The target was a DUF3293 domain-containing protein from Alteromonadaceae.

Target sequence: MIDKTLTEIYKEAKYVVLRPNDSLQLKVGEHSSEVDELLIKNGTENAYFITPENPFSQSLCETENAFRHQRFLGILNDKSVPYVEGYGTDEDEVWGKERSYLLFSDDFECMQTLAAHFGQKGILQITIGQPVGLLMLGELRYKQVC

Starting minibinder sequence: SGRIEQLANLSPEQRKALNELVAAMRKIKRKGSASKKDYDDLVKAFENLKRAFADNKDLLNKASKTYDEFIKKIQ

Predicted starting complex, target first:
């Protein structure tokens, strides 16, 4: 392999949802009944996996990312959006974890706006009964189908 | 995710160093243990990665932490 596209990088990454006693892995293009159960438990048909960290293809220092987490969580609380913590990492976990959140909401436009506000180029969309989707924020309609 | 997005723009030297480190780590994981040669290959791969990523302190720091934890597990 010589080069990878941004879409391929996102598809190869690992996305983990953390629960008190275990964790669930989200993999682009794969369906999981355990993830469906989370959607049912939270009463939504959709959820979105978003990180506030490292905007616009840049790495920020830990302090700056911490402020972004505070702002992000503040917005979720103001909007009463239920969430579960998680993280994203590269396929081989060489580059560490990027703290992220699985957000339970059927308001696609709000979630897209939130991700764009935090400078994210890609997010995951989880719809009950369907494979995990990848949304690249410049090509949303075609990136939702997996 | 700005950290993983940087992986799309690695130089050939950076890509090679990353691939060699990943290969060395995967081999040890697959075997469940590290021979002396496996260990030496892993150390060499990380030294090459340090050179290739010298100008990217954040990525190098993250890889270094991962490497240190991996080394501790196989000793």
């Amino acid at each position: 392999m010589i080069d990878k596209t941004l879409t391929e990088i996102y598809k190869e990454a690992k996305y983990v949802v953390l629960r008190p006693n275990d964790s669930l892995q989200l993999k682009v293009g794969e369906h999981s009944s355990e993830v469906d159960e989370l959607l049912i438990k939270n009463g939504t048909e959709n959820a979105y996996f978003i990180t506030p960290e490292n905007p616009f293809s840049q790495s920020l220092c830990e302090t700056e990312n911490a402020f972004r987490h505070q702002r992000f969580l503040g917005i979720l609380n103001d909007k009463s959006v239920p969430y579960v913590e998680g993280y994203g990492t590269d396929e081989d976990e060489v580059w560490g974890k990027e703290r992220s959140y699985l957000l339970f909401s059927d308001d696609f436009e709000c979630m897209q706006t939130l991700a764009a506000h935090f400078g994210q180029k890609g997010i995951l969309q989880i719809t009950i009964g369907q494979p995990v989707g990848l949304l690249m924020l410049g090509e949303l309609r075609y990136k939702q189908v997996c | 995710s700005g950290r993983i997005e940087q992986l799309a723009n690695l130089s050939p030297e950076q890509r090679k160093a990353l691939n060699e480190l990943v290969a060395a780590m995967r081999k040890i994981k697959r075997k469940g243990s590290a021979s002396k040669k496996d260990y030496d290959d892993l150390v060499k791969a990380f030294e090459n990665l340090k050179r290739a990523f010298a100008d990217n302190k954040d990525l190098l720091n993250k890889a270094s932490k991962t490497y240190d934890e991996f080394i501790k597990k196989i000793q």

Nothing here was measured at the bench: every structure and every outcome is a computed prediction.

## Mutant 1: Thr66 to Ser

Changing Thr66 to Ser, in the binder's fourth helix, was expected to strengthen the complex. Both residues hydrogen-bonded to the backbone of target Glu93 and Val94 and rested against Val94. The gains came elsewhere, as binder Arg3 met target Glu98 and binder Leu49 met target Trp95. Serine is threonine minus a methyl group, so the smaller side chain may have let the binder settle closer. This mutant became the running best.

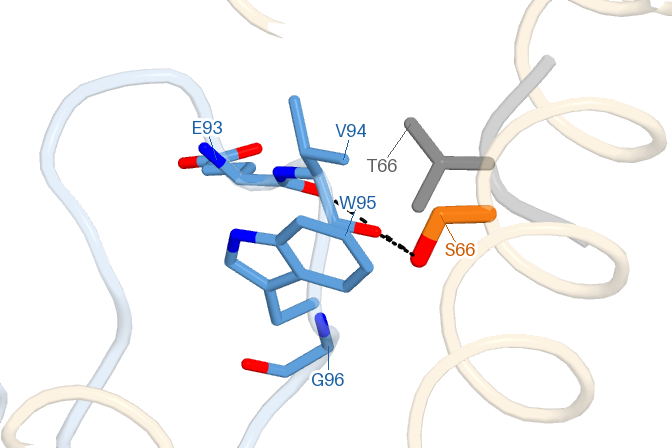
Thr66 to Ser, with the old side chain in gray, the new one in orange, and target Glu93, Val94, Trp95 and Gly96 in blue. Throughout, dashed lines are the polar contacts of just the one model drawn; the text goes by what most predictions agree on, which may be fewer bonds.

## Mutant 2: Gln6 to Phe

The Gln6 to Phe mutant was predicted to bind more favorably than the running best. This first-helix position gave up a hydrogen bond to target Ser59 and instead laid an aromatic ring against target Trp95, plausibly shielding it from water. Binder Leu7 and Lys62 lost touch with that tryptophan, while binder Arg3 gained a salt bridge to target Glu53 and contacts with Gly96 and Lys97. The mutation was carried forward.

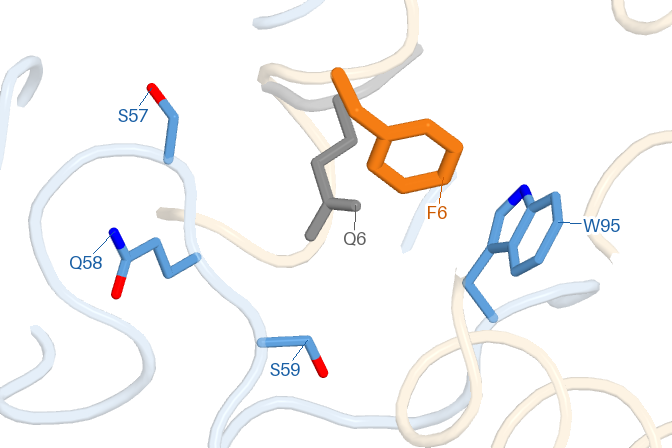
Gln6 to Phe, with target Ser57, Gln58, Ser59 and Trp95.

## Mutant 3: Val22 to Asn

With Val22 to Asn in the second helix, the modelled complex seemed more loosely bound. Valine had leaned on target Asp92, and asparagine kept that contact and added a hydrogen bond. Binder Leu7 returned to target Trp95, but binder Asp58 and Leu59 no longer packed against target Ser59. An amide must shed water to enter an interface, and the new bond may not have repaid that cost. Val22 stayed.

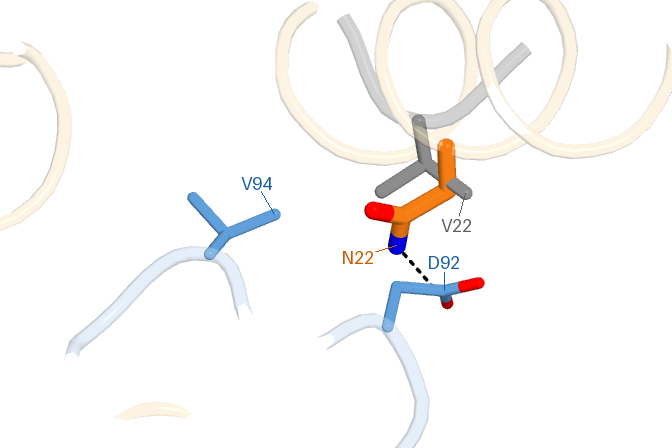
Val22 to Asn beside target Asp92 and Val94.

## Mutant 4: Lys65 to Tyr

The predicted change in binding for Lys65 to Tyr was essentially nil. The lysine, on the fourth helix, had formed a salt bridge with target Glu62, whereas tyrosine found no lasting partner. Some packing was lost elsewhere, and binder Arg3 gained a backbone hydrogen bond to target Glu98. The salt bridge was apparently dispensable, as solvent-exposed ones often are. The running best kept Lys65.

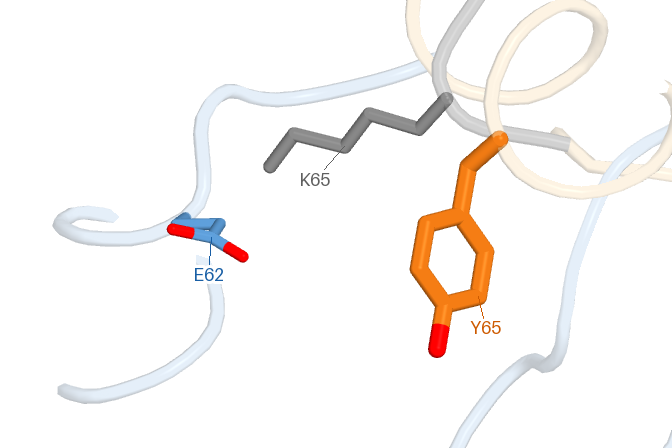
Lys65 to Tyr beside target Glu62.

## Mutant 5: Lys29 to Tyr

Lys29 to Tyr was expected to weaken the complex severely. This second-helix lysine had only grazed target Asp92, yet the mutant could not be placed reliably on the target. So faint a contact does not explain so large a loss, although a positive charge near that acidic loop may have helped from a distance. The mutation was dropped.

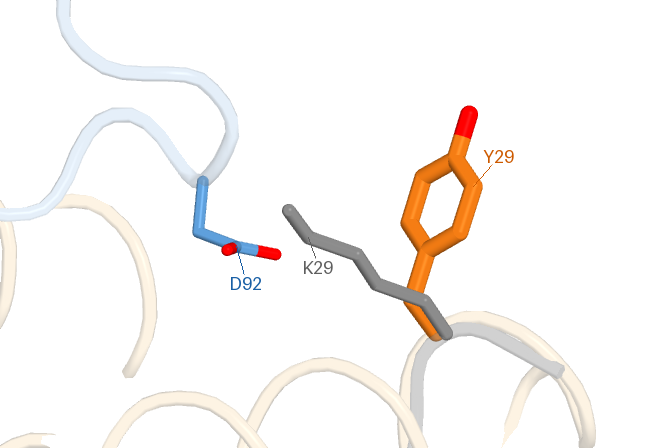
Lys29 to Tyr near target Asp92, with the mutant laid onto the earlier design's pose.

## Mutant 6: Lys62 to Asp

The Lys62 to Asp mutant was computed to bind about as favorably as the running best. From the fourth helix, lysine had hydrogen-bonded to target Ser59 and the backbone of Leu60. The shorter aspartate merely brushed target Ser59, Val94 and Trp95, and binder Ser66 stopped packing against Val94. New backbone hydrogen bonds from binder Gly2 and Arg3 to target Glu98 may have offset these losses. Lys62 was retained.

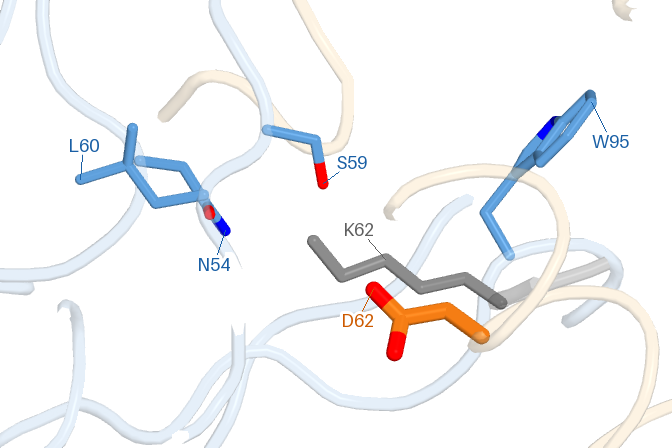
Lys62 to Asp, with target Asn54, Ser59, Leu60 and Trp95.

## Mutant 7: Asn19 to Thr

With Asn19 to Thr, the predicted complex seemed about as tightly bound as before. Both side chains reached from the second helix to target Met1, and threonine added a hydrogen bond to its backbone. One small polar residue seemed able to stand in for another, with the extra bond bringing no clear benefit. The running best was unchanged.

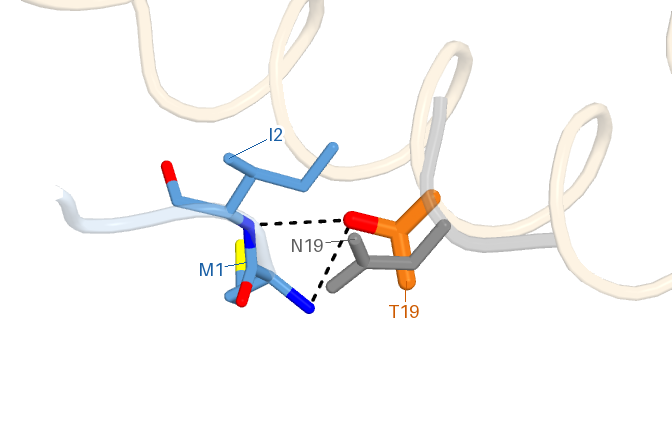
Asn19 to Thr beside target Met1 and Ile2.

## Mutant 8: Arg3 to Met

For Arg3 to Met, in the first helix, the computed effect on binding was negligible. Arginine had made a salt bridge with target Glu53 and hydrogen bonds to the backbone of Trp95 and Lys97. Methionine lost these, but still lay along target Trp95, Lys97 and Glu98 and also reached Thr89. Nonpolar packing by a long, flexible side chain could apparently substitute for the polar contacts. Arg3 stayed.

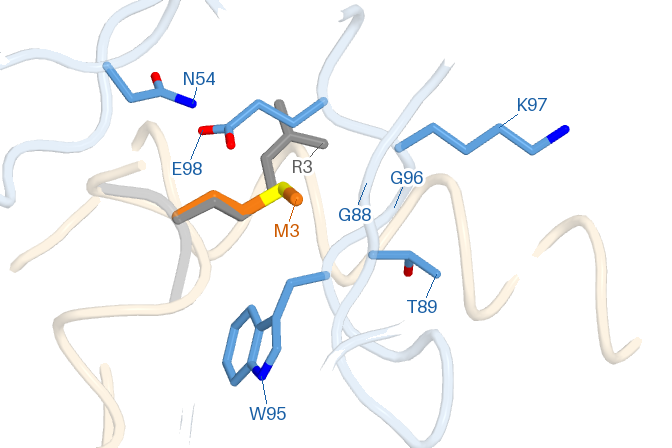
Arg3 to Met among target residues including Thr89, Trp95, Lys97 and Glu98.

## Mutant 9: Met25 to Ala

Trimming Met25 to Ala was expected to weaken the complex greatly. Methionine had stretched from the second helix to target Val94, while alanine made no stable contact. Binder Leu7 regained target Trp95, but binder Arg3 lost its salt bridge to target Glu53 and its packing against Lys97 and Glu98. Removing the long hydrophobic side chain probably left a gap beside Val94. The mutation was discarded.

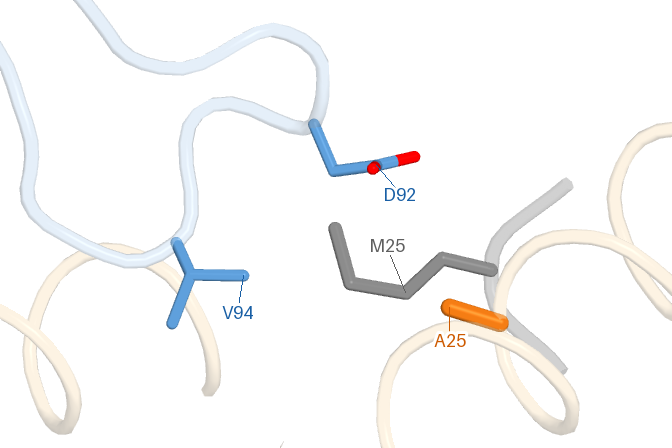
Met25 to Ala, with target Asp92 and Val94.

## Mutant 10: Asn19 to Val

The Asn19 to Val mutant was predicted to bind far less favorably than the running best. Asparagine had touched target Met1, but with valine no dependable binding arrangement emerged. Threonine has nearly the same branched shape as valine and had been tolerated here, which points to lost polarity as a likelier cause than bulk. Asn19 was kept.

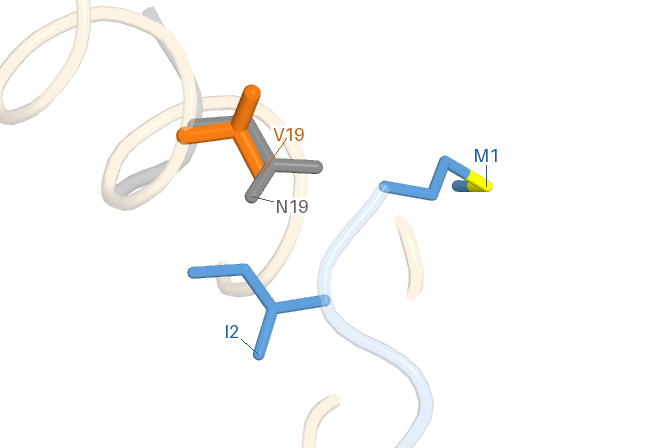
Asn19 to Val near target Met1 and Ile2, with the mutant superimposed on the earlier design's pose.

## Mutant 11: Leu49 to Ala

With Leu49 to Ala in the third helix, the modelled complex seemed more loosely held. Leucine had pressed against target Trp95; alanine lost that contact, and the binder shifted. Binder Leu7, Ala8 and Asn9 picked up contacts with target Trp95, Thr5 and Lys4, respectively, while binder Arg3 let go of target Glu53 and Lys97. The new contacts seemingly could not make up for a thinner hydrophobic lining around the tryptophan. Leu49 remained.

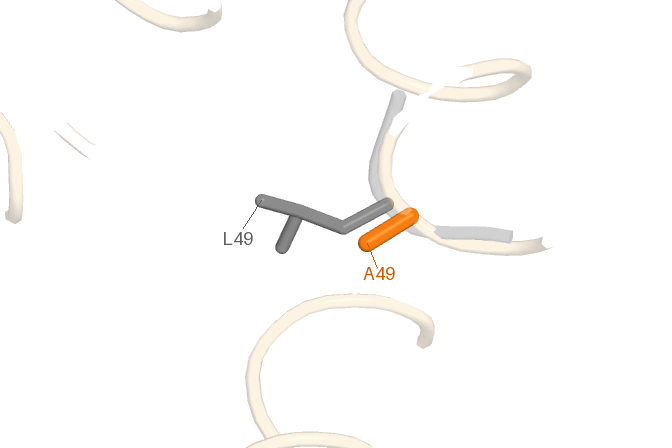
Leu49 to Ala, with the old binder laid onto the new pose and no target residue close enough to draw.

## Mutant 12: Ser66 to Tyr

The predicted change in binding for Ser66 to Tyr was a large decrease. In the running best, serine sat against target Val94 and hydrogen-bonded to the backbone of Gly96. With tyrosine, the binder's placement became uncertain. Serine had already outperformed threonine, so all three residues fit the idea of a tight space that suits a small side chain. Ser66 stayed.

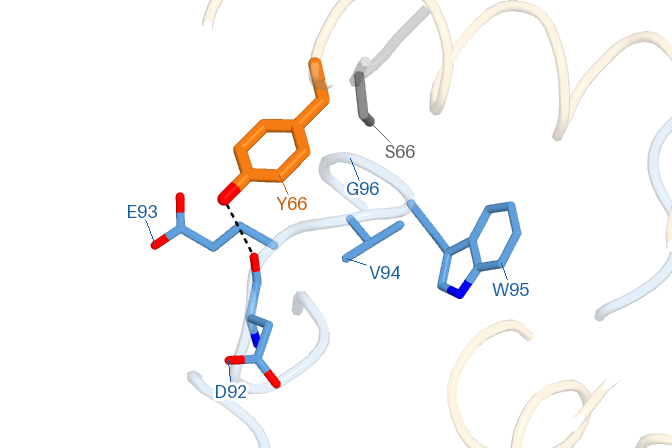
Ser66 to Tyr beside the target loop from Asp92 to Gly96.

## Mutant 13: Asn19 to Ser

Asn19 to Ser was expected to leave the strength of the complex about unchanged. Serine preserved the contact with target Met1. Meanwhile, binder Arg15 gained a salt bridge to target Asp3, and binder Ser66 lost its packing against target Val94. With asparagine, threonine and serine tolerated and valine not, this position appeared to prefer a small polar group. The mutation was not carried forward.

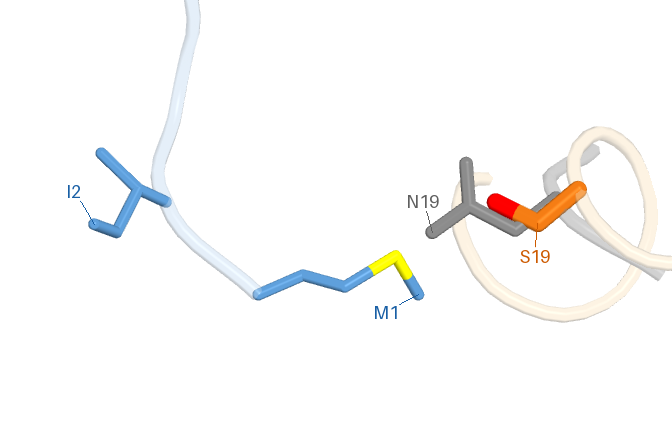
Asn19 to Ser beside target Met1 and Ile2.

## Mutant 14: Ile4 to Gln

The Ile4 to Gln mutant was computed to bind more favorably than the running best. Glutamine kept this first-helix position against target Ile9 and Tyr10 but dropped isoleucine's contact with Asp90. Next door, binder Glu5 gained a salt bridge to target Lys121 and a contact with Phe56. Binder Arg3 lost its bridge to target Glu53 and moved a hydrogen bond from the backbone of Lys97 to that of Gly96.

The benefit may have come from removing a greasy group from beside an aspartate, or from better seating of Glu5. This mutant became the running best.

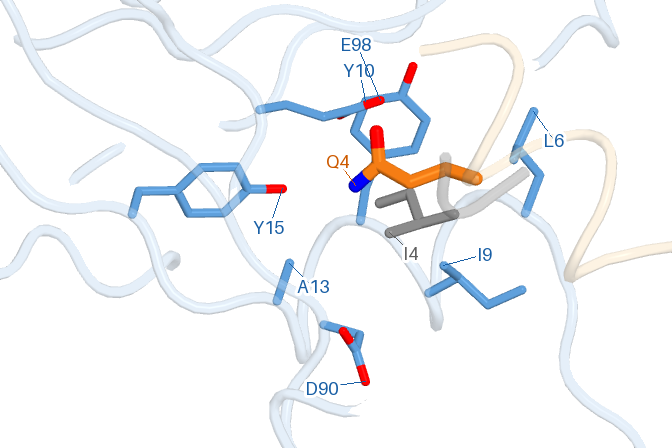
Ile4 to Gln among target residues including Ile9, Tyr10, Asp90 and Glu98.

## Mutant 15: Asp38 to Glu

With Asp38 to Glu, the computed complex seemed about as tightly bound as the running best. Neither residue at this third-helix position made lasting contact with the target, so lengthening the side chain while keeping its charge presumably changed little. Asp38 was retained.

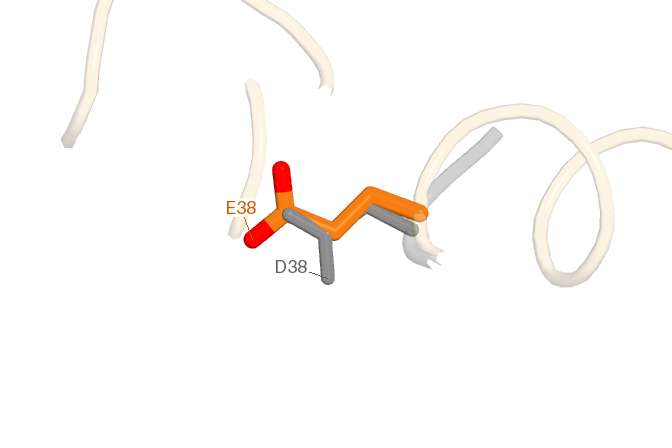
Asp38 to Glu, with no target residue near enough to draw.

## Mutant 16: Arg26 to Tyr

For Arg26 to Tyr, predicted binding fell sharply. Arginine, on the second helix, had formed salt bridges with both Glu91 and Asp92 of the target, and the mutant had no well-defined position in the complex. A neutral ring cannot balance two neighboring carboxylates, which suggests that this charge pairing was an anchor. Arg26 stayed.

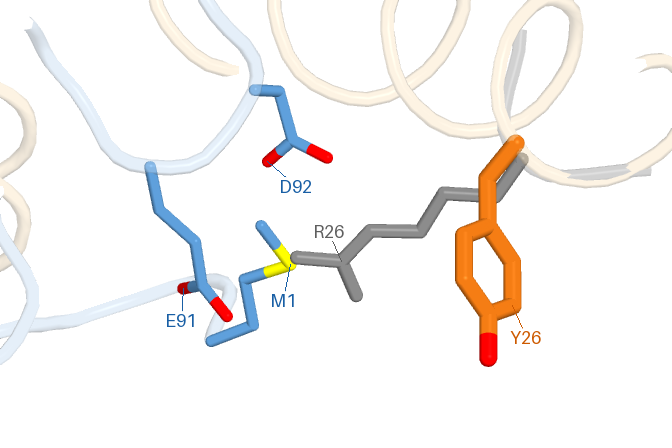
Arg26 to Tyr near target Met1, Glu91 and Asp92, with the mutant laid onto the earlier design's pose.

## Mutant 17: Arg15 to Phe

Arg15 to Phe was expected to make the complex much weaker. This second-helix arginine had lain against target Asp3 and formed a salt bridge with it. The mutant yielded no trustworthy binding geometry, perhaps because a rigid, nonpolar ring was a poor partner for the aspartate. The mutation was rejected.

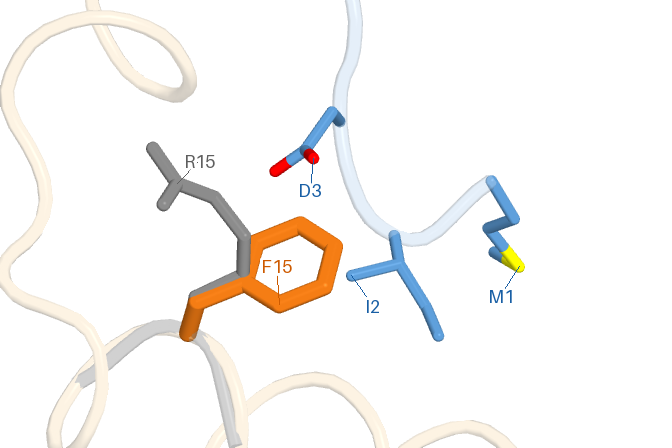
Arg15 to Phe near target Met1, Ile2 and Asp3, with the mutant overlaid on the earlier design's pose.

## Mutant 18: Gly2 to Glu

The Gly2 to Glu mutant was predicted to bind far less favorably than the running best. Glycine, at the start of the first helix, had made a backbone-to-backbone hydrogen bond with target Asn54. With glutamate, the binder could not be positioned with any certainty. Such a close approach of two backbones probably left no room for a long, charged side chain. Gly2 was kept.

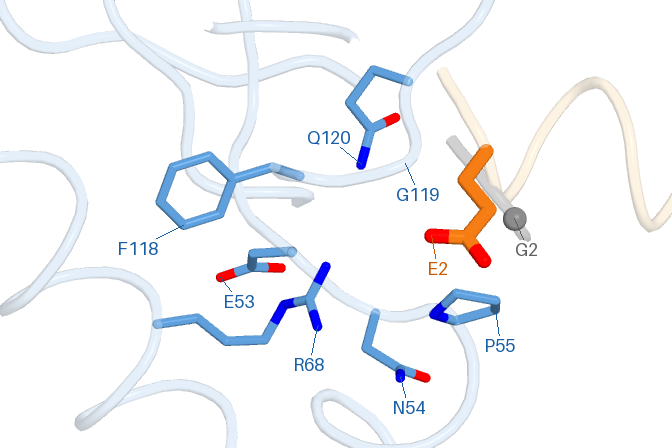
Gly2 to Glu among target residues including Glu53, Asn54, Pro55 and Gln120.

## What this target wants from a binder

The best design overall was mutant 14, which combined Thr66 to Ser, Gln6 to Phe and Ile4 to Gln. It was predicted to bind far better than the starting design, and its interface was modelled with confidence.

Final sequence: SGRQEFLANLSPEQRKALNELVAAMRKIKRKGSASKKDYDDLVKAFENLKRAFADNKDLLNKASKSYDEFIKKIQ

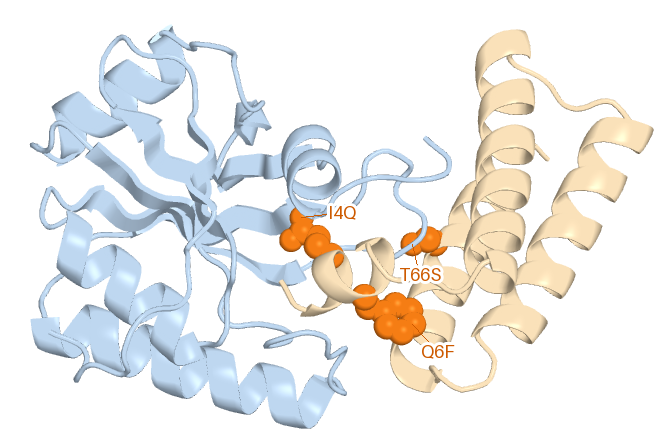
The whole final complex, with the target in pale blue, the binder in pale orange and the side chains that differ from the start as orange spheres.

The predictions favored a hydrophobic cradle for target Val94 and Trp95. In the final model, binder Leu18, Leu21 and Met25 met the valine, while Leu7, Leu18, Leu49, Phe53, Leu59 and Ala63 surrounded the tryptophan. Phenylalanine was preferred to glutamine at binder position 6, although its contact with Trp95 was not evident in the final model.

Around that core, they favored positive charge facing the target's acidic loops: binder Arg26 at target Glu91 and Asp92, binder Arg15 at target Asp3 and, for less clear reasons, binder Lys29. The binder's N-terminus supplied another foothold, with polar contacts from Ser1, Gly2 and Glu5, a long side chain at position 3, and Gln4 against target Ile9 and Tyr10. Small polar residues suited binder positions 19 and 66.

The predictions argued against shortening binder Met25 or Leu49 to alanine, making Val22 polar or position 19 nonpolar, crowding positions 2 or 66, and putting aromatic rings in place of the charges at 15, 26 or 29. Binder positions 38, 62 and 65 tolerated the substitutions tried, and an added hydrogen bond was no guarantee of better predicted binding.